The starting design was an 81-residue helical minibinder, which sat with its first two helices against a largely helical face of rubrerythrin from a Gammaproteobacteria bacterium.

Target sequence: MNTKFKECLLEVYHAEQAGEAIFELMLQNANNDKERFIFGSMLQLETEAKAIMRPTLVKLELPILENPISREQGIKVGEVFREMPFNELIENIYTSVKNIYLPQYAELETLITEDEKECFELAKFMGDHERALLEASDNIIKENEAFMEPVTEMLRFPIPLKK

Starting binder: SKRKRELLDLLQGGIQDLKQKYGVDERSLKQAVLAASVAVSNSAGKTEDEVVEAAIAEARKSLDEKDKKLLEPIREKAKAR

Structure prediction before any mutation:
């Protein structure tokens, strides 16, 4: 297993923890059922993605403990985000995923080959879930119907939409 | 707003590209991008030029001294728009 893949995988694992902290605060600050559904679904996806990584981290003998520094960084970002109007907040999620997280997660896919099927499939999932967050954020900005579908279709444990 | 999203795209994309262009450490770039993004978001009452200056100043804090100057073309591009 190449060292670059392991380093990237661990960085992605820590980024999930920062993302969880951010979306936890967004969910806490949600003002209506739509916002609770949006941020609850985004948080759920981050948590499921983090959990999906752990069997591979264990197999590769990588650390699986939560990274307090990553969570603290996420909390700091979330404290700023909670002061934003909703539309500005979603724009920041969109650009952050587009410019920061998706390139990092997509790099993971380039560091592994199909010969290592489990790691390859995990890397693909990690990139795909970031692409789902990007698409959902774009849908929200454009006010599209079924805006969260890219995210909710990936969830094992979807958040109920309140009627 | 649309102008704020365009600024975020320009700053985040430009800073992140420094990895590919100059081999800047990705961990540092990620921190710099996030710091710039926070500064753009804390922009109430500031002119666009003031927002760009604040974002670049925050991004500089996350970069090694040898890399800080690489932000100047990005700053110039952001102010020219």

On binder helix 1, Lys4, Asp9 and Lys19 formed salt bridges with target Glu88, Lys98 and Glu107, respectively. Binder Arg5, Leu8 and Gln12 gathered around target Thr95. On helix 2, binder Lys30, Val33 and Leu34 lay against target Ile100, while binder Val38 and Ser41 met target Val80 and Met84. All structures and outcomes here were computed, and none was measured in an assay. Each variant was made by changing the template, the best binder up to that point.

## Leu8 and Lys30

Changing Leu8 to Glu and Lys30 to Arg was predicted to be unfavorable for binding. In the template, Leu8 rested on target Thr95, and Lys30 lay across target Ile100 while hydrogen bonding to target Gln104. The variant could not be placed reliably. Putting a charge into a nonpolar contact may have been costly, but the two changes were not separated.

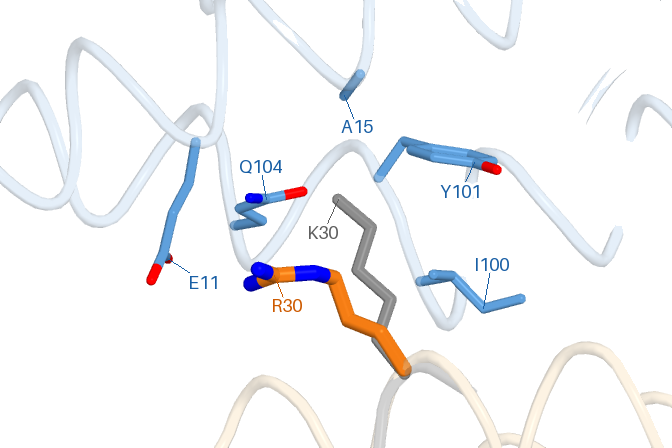
Lys30 to Arg, laid onto the template's pose, with the old side chain gray, the new one orange, and target residues including Ile100 and Gln104 blue. Throughout, dashed lines are the polar contacts of just the one model drawn; the text counts only contacts that most of the models share.

## Gln16 and Ser28

With Gln16 changed to Arg and Ser28 to Val, the binder was predicted to hold more tightly, and it became the template. Gln16, on helix 1, had only grazed target Asn99 and Ile100, whereas arginine packed against that isoleucine, plausibly through its longer hydrocarbon stem. Position 28 made no lasting target contact in either form, though an indirect contribution remained possible.

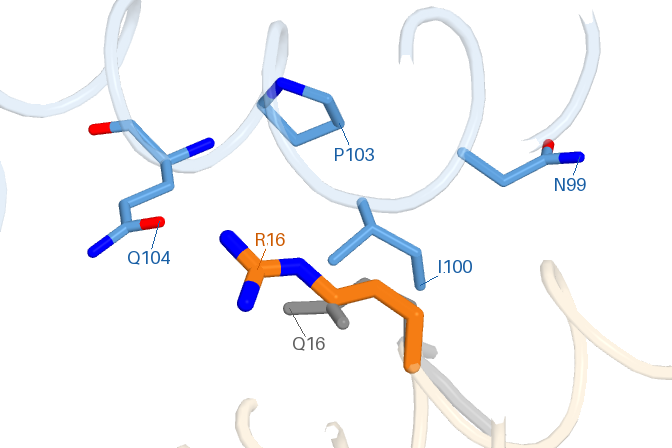
Gln16 to Arg beside target Asn99, Ile100, Pro103 and Gln104.

## Glu26

Changing Glu26 to Ile gave a tighter modelled complex and was carried forward. The glutamate, on helix 2, had touched target Gln104 but lay near the like charge of target Glu11. Isoleucine merely brushed that acid, and binder Lys30 gained packing against target Tyr101. With so little contact from the new side chain, relief of repulsion was a likely explanation.

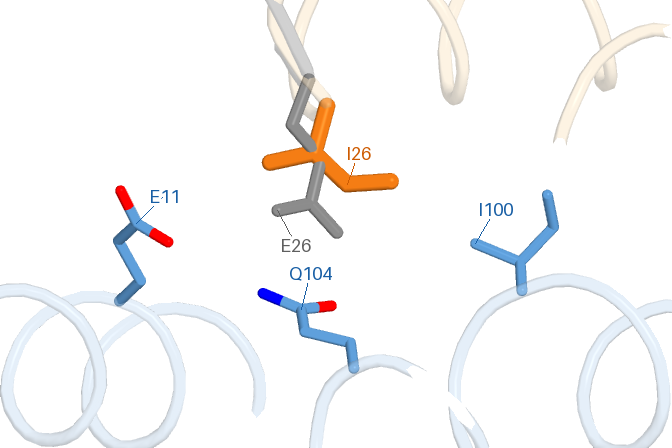
Glu26 to Ile with target Glu11, Ile100 and Gln104.

## Lys4

Changing Lys4 to Val greatly weakened the predicted interaction. The lysine had paired with target Glu88 near the start of helix 1, and without it no dependable binding arrangement emerged. Short, uncharged valine cannot make a salt bridge, which suggested that this pairing anchored the end of the helix.

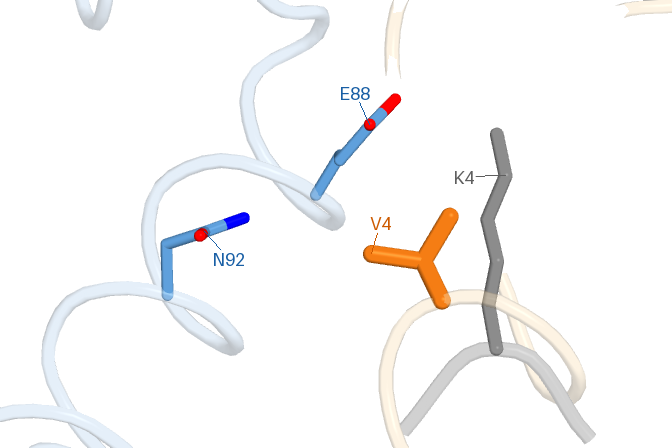
Lys4 to Val, laid onto the template's pose, near target Glu88 and Asn92.

## Lys30 and Ser41

Modelled with the target, the variant changing Lys30 to His and Ser41 to Arg appeared a much weaker binder. Lys30 had packed against target Ile100 and Tyr101 and hydrogen bonded to target Gln104, while Ser41 had bonded to target Glu88. The variant's placement was uncertain. Histidine lacks lysine's flexible reach and arginine is far bulkier than serine, so either could have disturbed helix 2.

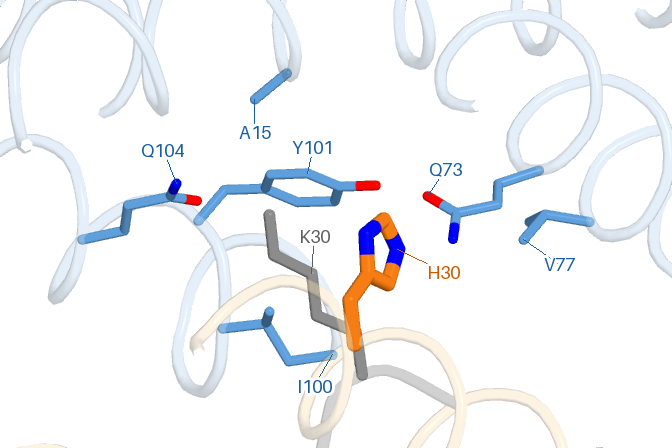
Lys30 to His among target residues including Ile100, Tyr101 and Gln104.

## Gln12

For Gln12 to Glu, the computed effect on binding was strongly unfavorable. The glutamine had nestled against target Thr95 and Asn99, hydrogen bonding to both and to the backbone of target Ser96. No trustworthy pose was found for the variant. Glutamate has nearly the same shape but is charged and lacks the amide's donor group, so hydrogen bond donation probably mattered here.

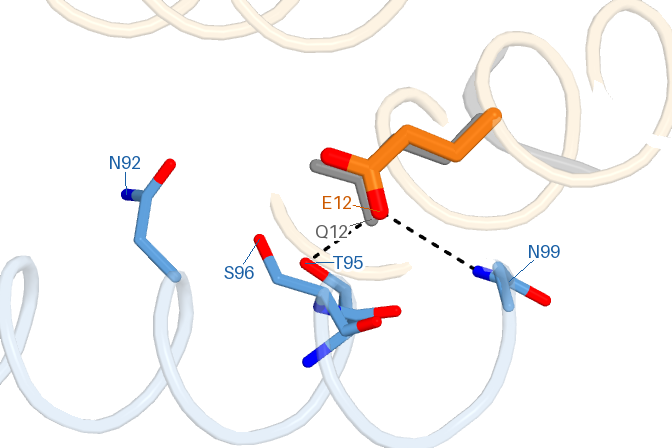
Gln12 to Glu with target Asn92, Thr95, Ser96 and Asn99.

## Asp9 and Arg16

Asp9 to Tyr and Arg16 to Met were evaluated together, and the prediction was highly unfavorable. The binder adopted a different pose. Asp9 had formed a salt bridge with target Lys98 and a hydrogen bond with target Asn99, whereas tyrosine bonded to target Glu88. Met16 kept arginine's contact with target Asn99 but lost target Ile100. Either loss might have let helix 1 shift.

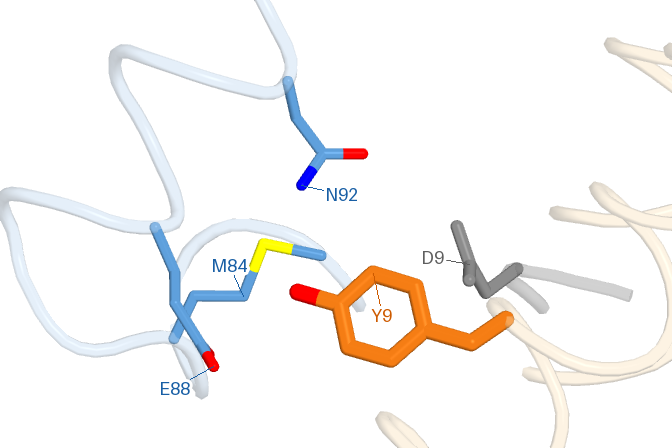
Asp9 to Tyr, with the old binder laid onto the new pose, near target Met84, Glu88 and Asn92.

## Lys30

With only Lys30 changed to Arg, the binder was predicted to be far looser than the template. Lysine's fit against target Ile100, Tyr101 and Gln104 gave way to an unresolved placement. Since the positive charge was preserved, the site seemed to depend on shape, accommodating lysine's compact tip better than a broad, flat guanidinium group.

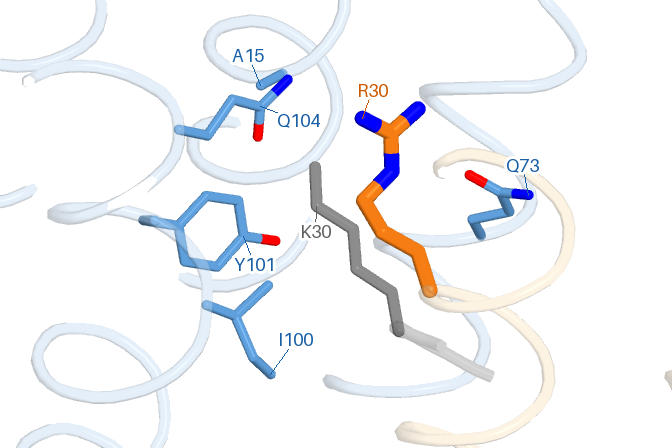
Lys30 to Arg with target Ala15, Gln73, Ile100, Tyr101 and Gln104.

## Arg27 and Lys79

The variant changing Arg27 to Glu and Lys79 to Arg bound more tightly in the model and became the template. Arg27, on helix 2, had no consistent target partner, and glutamate only skimmed target Gln104. Position 79, on helix 4, made no stable target contact before or after. The contacts did not explain the gain.

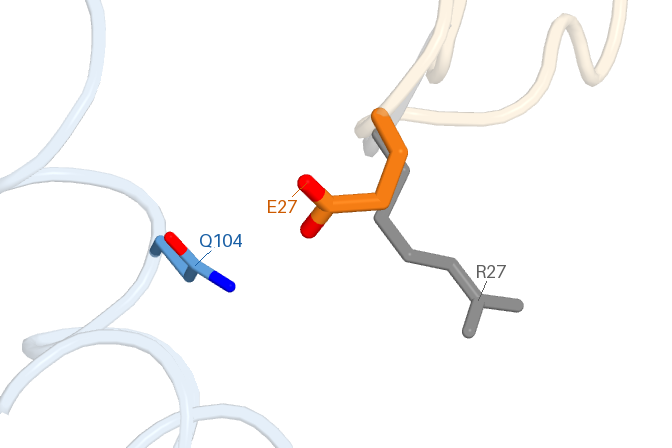
Arg27 to Glu near target Gln104.

## Ser1 and Gln31

Changing Ser1 to Lys and Gln31 to His weakened the predicted interaction. The binder's first residue lost its backbone hydrogen bond to target Glu91, which gained a salt bridge with binder Arg5. His31 hydrogen bonded to target Gln73, which glutamine had scarcely reached. The new polar contacts apparently did not compensate, perhaps because water competes well for exposed groups.

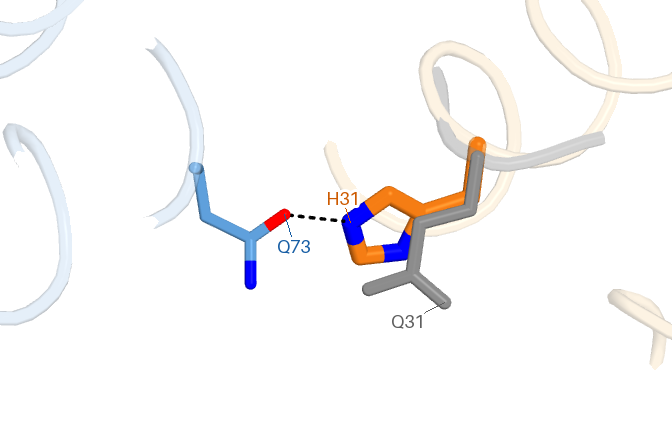
Gln31 to His beside target Gln73.

## Gln31 and Leu34

Modelled in the complex, Gln31 to Tyr with Leu34 to Arg made a much weaker binder. Tyr31 both packed against and hydrogen bonded to target Gln73. Leu34, however, had covered target Val77 and Val80, and arginine retained only the former. A charge beside this nonpolar patch was a plausible cost, although the tyrosine may have contributed.

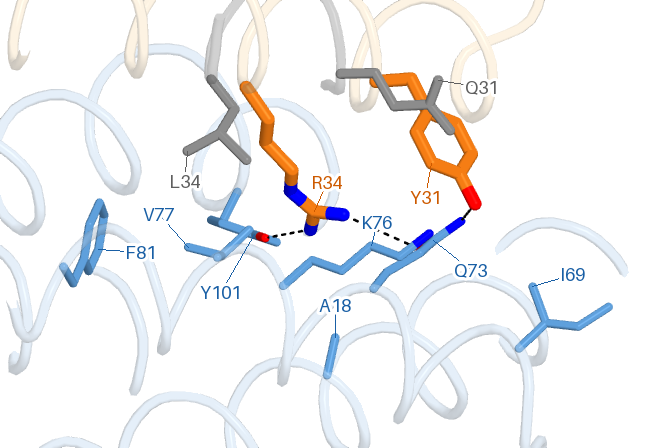
Leu34 to Arg and Gln31 to Tyr with target residues including Gln73, Lys76, Val77 and Phe81.

## Gln12 and Val38

The computed effect of Gln12 to Leu with Val38 to Thr was strongly unfavorable. The binder had no well-defined position on the target. Leucine could not reproduce glutamine's hydrogen bonds to target Thr95, Ser96 and Asn99, and threonine put a hydroxyl where valine had met target Val80. The result agreed with the earlier sensitivity of Gln12 without isolating it.

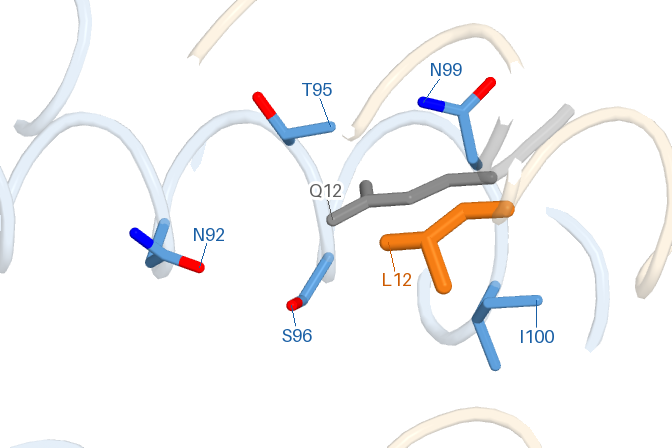
Gln12 to Leu among target residues including Thr95, Ser96 and Asn99.

## Arg16 and Leu34

Changing Arg16 back to Gln and Leu34 to Ala drew a very unfavorable prediction. Gln16 still lay against target Ile100 but lost the contact arginine had by then made with target Asn99. Ala34 hardly reached target Val77 and gave up target Val80. Binder Ser41 picked up target Met84, but thinner packing on both helices probably outweighed this.

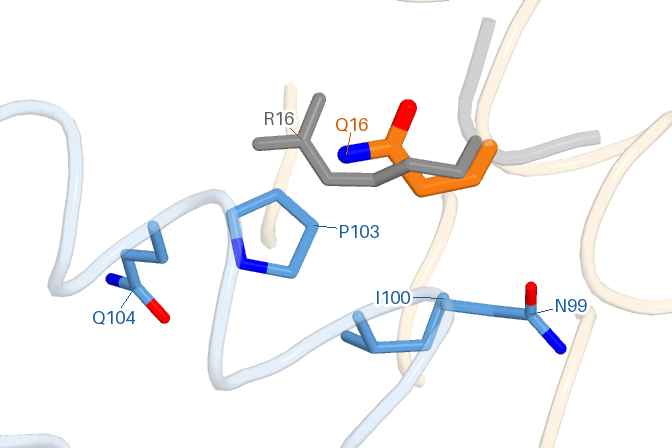
Arg16 to Gln with target Asn99, Ile100, Pro103 and Gln104.

## Arg5 and Leu34, first pairing

With Arg5 changed to Leu and Leu34 to Tyr, the binder was expected to be looser than the template. Position 5 exchanged packing against target Tyr94 for target Glu91 and Ile141. Tyr34 kept target Val77, traded target Val80 for Phe81, and hydrogen bonded to target Tyr101. Both found new partners, so the contacts offered no clear cause.

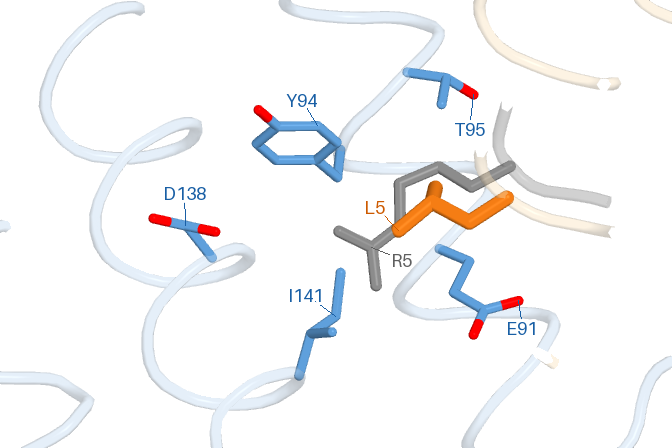
Arg5 to Leu near target residues including Glu91, Tyr94 and Ile141.

## Ser41

Changing Ser41 to Arg alone loosened the modelled complex. Arginine lay against target Met84 and gave up serine's hydrogen bond to target Glu88. On helix 1, binder Lys4 lost its salt bridge to that same glutamate, and binder Arg5 and Asp9 lost packing against target Tyr94 and Lys98. Bulk on one helix appeared to unseat its neighbor.

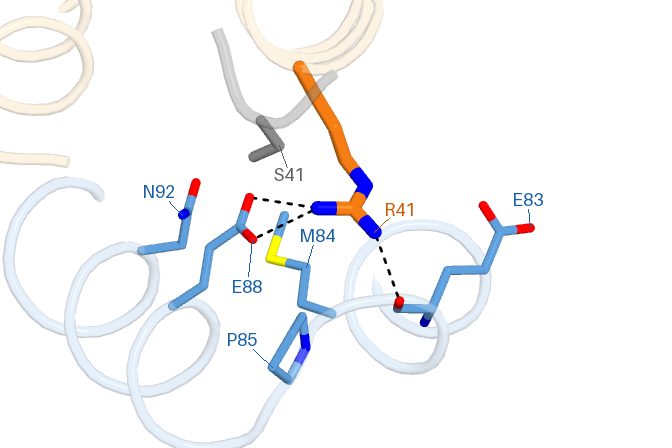
Ser41 to Arg with target residues including Met84, Glu88 and Asn92.

## Arg5 and Leu34, second pairing

Changing Arg5 to Lys and Leu34 to Gln sharply weakened the predicted interaction. The original residues had rested on target Tyr94 and on target Val77 and Val80, respectively, but the variant's pose was too uncertain to interpret. A polar amide would be expected to suit the valines poorly, though the change at position 5 could have shared the cost.

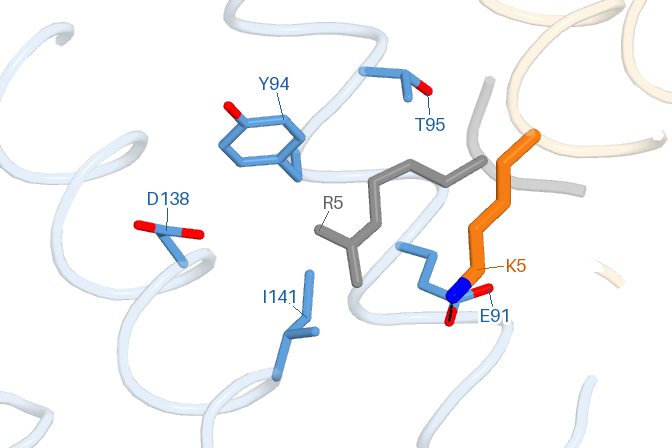
Arg5 to Lys near target Glu91, Tyr94, Thr95, Asp138 and Ile141.

## Val38

Modelled with the target, the Val38 to Lys variant appeared a stronger binder and became the template. Lysine preserved valine's packing against target Val80, and binder Leu34, one turn away, gained contact with target Lys76. Lysine's methylene chain could plausibly supply nonpolar surface while leaving its charge in water.

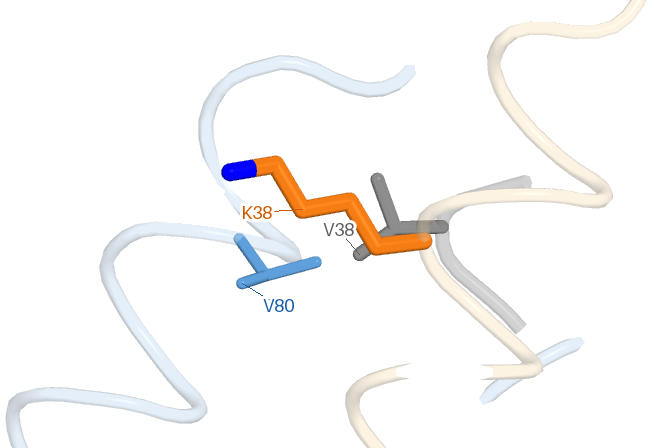
Val38 to Lys beside target Val80.

## Ala32 and Ser41

For Ala32 to Leu with Ser41 to Arg, the computed effect was strongly unfavorable. Ala32 had made no persistent target contact, while Ser41 had hydrogen bonded to target Glu88. No convincing complex emerged. Arginine at position 41 had already been detrimental alone, and leucine may have added strain within the binder.

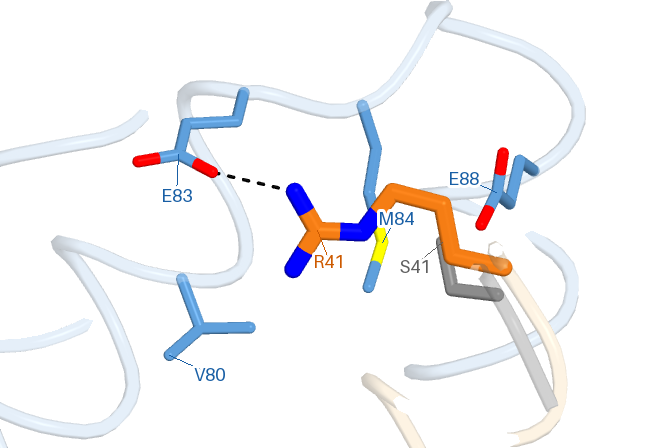
Ser41 to Arg with target Val80, Glu83, Met84 and Glu88.

## The resulting design

The best design carried Gln16 to Arg, Glu26 to Ile, Arg27 to Glu, Ser28 to Val, Val38 to Lys and Lys79 to Arg. It was predicted to bind far better than the starting design, with a confidently modelled interface.

Final binder: SKRKRELLDLLQGGIRDLKQKYGVDIEVLKQAVLAASKAVSNSAGKTEDEVVEAAIAEARKSLDEKDKKLLEPIREKARAR

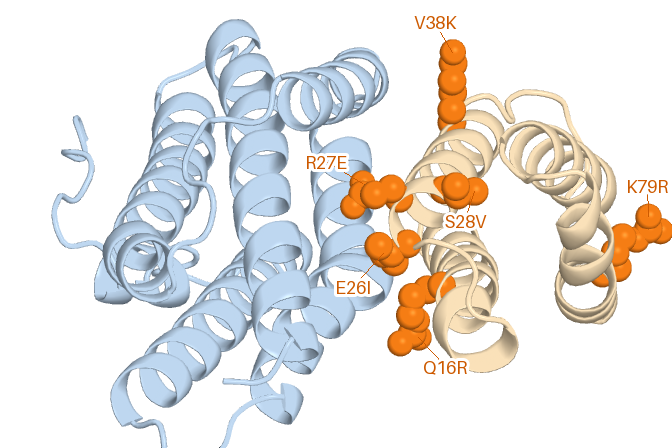
The whole final complex, with the target pale blue, the binder pale orange, and side chains that differ from the start as orange spheres.

## What the predictions favored

On binder helix 1, the predictions favored matched polar groups, most clearly a positive charge at position 4 facing target Glu88 and a glutamine amide at position 12 among target Thr95, Ser96 and Asn99. Binder Asp9 and Lys19 supplied further salt bridges, and Leu8 and Arg16 supplied packing, although none of these was tested alone.

On binder helix 2, they favored lysine at position 30 across target Ile100 and Tyr101, an uncharged residue at 26 near target Glu11, lysine over valine at 38, and a small hydrogen bond donor at 41. Leucine at 34 seemed to suit target Val77 and Val80: every replacement fared worse, though always alongside another change.

The changes to avoid were those that removed the charge of binder Lys4 or the amide of Gln12, put arginine at position 30 or 41, or left an acid facing target Glu11. New hydrogen bonds to target Gln73 did not rescue variants that gave up established contacts elsewhere.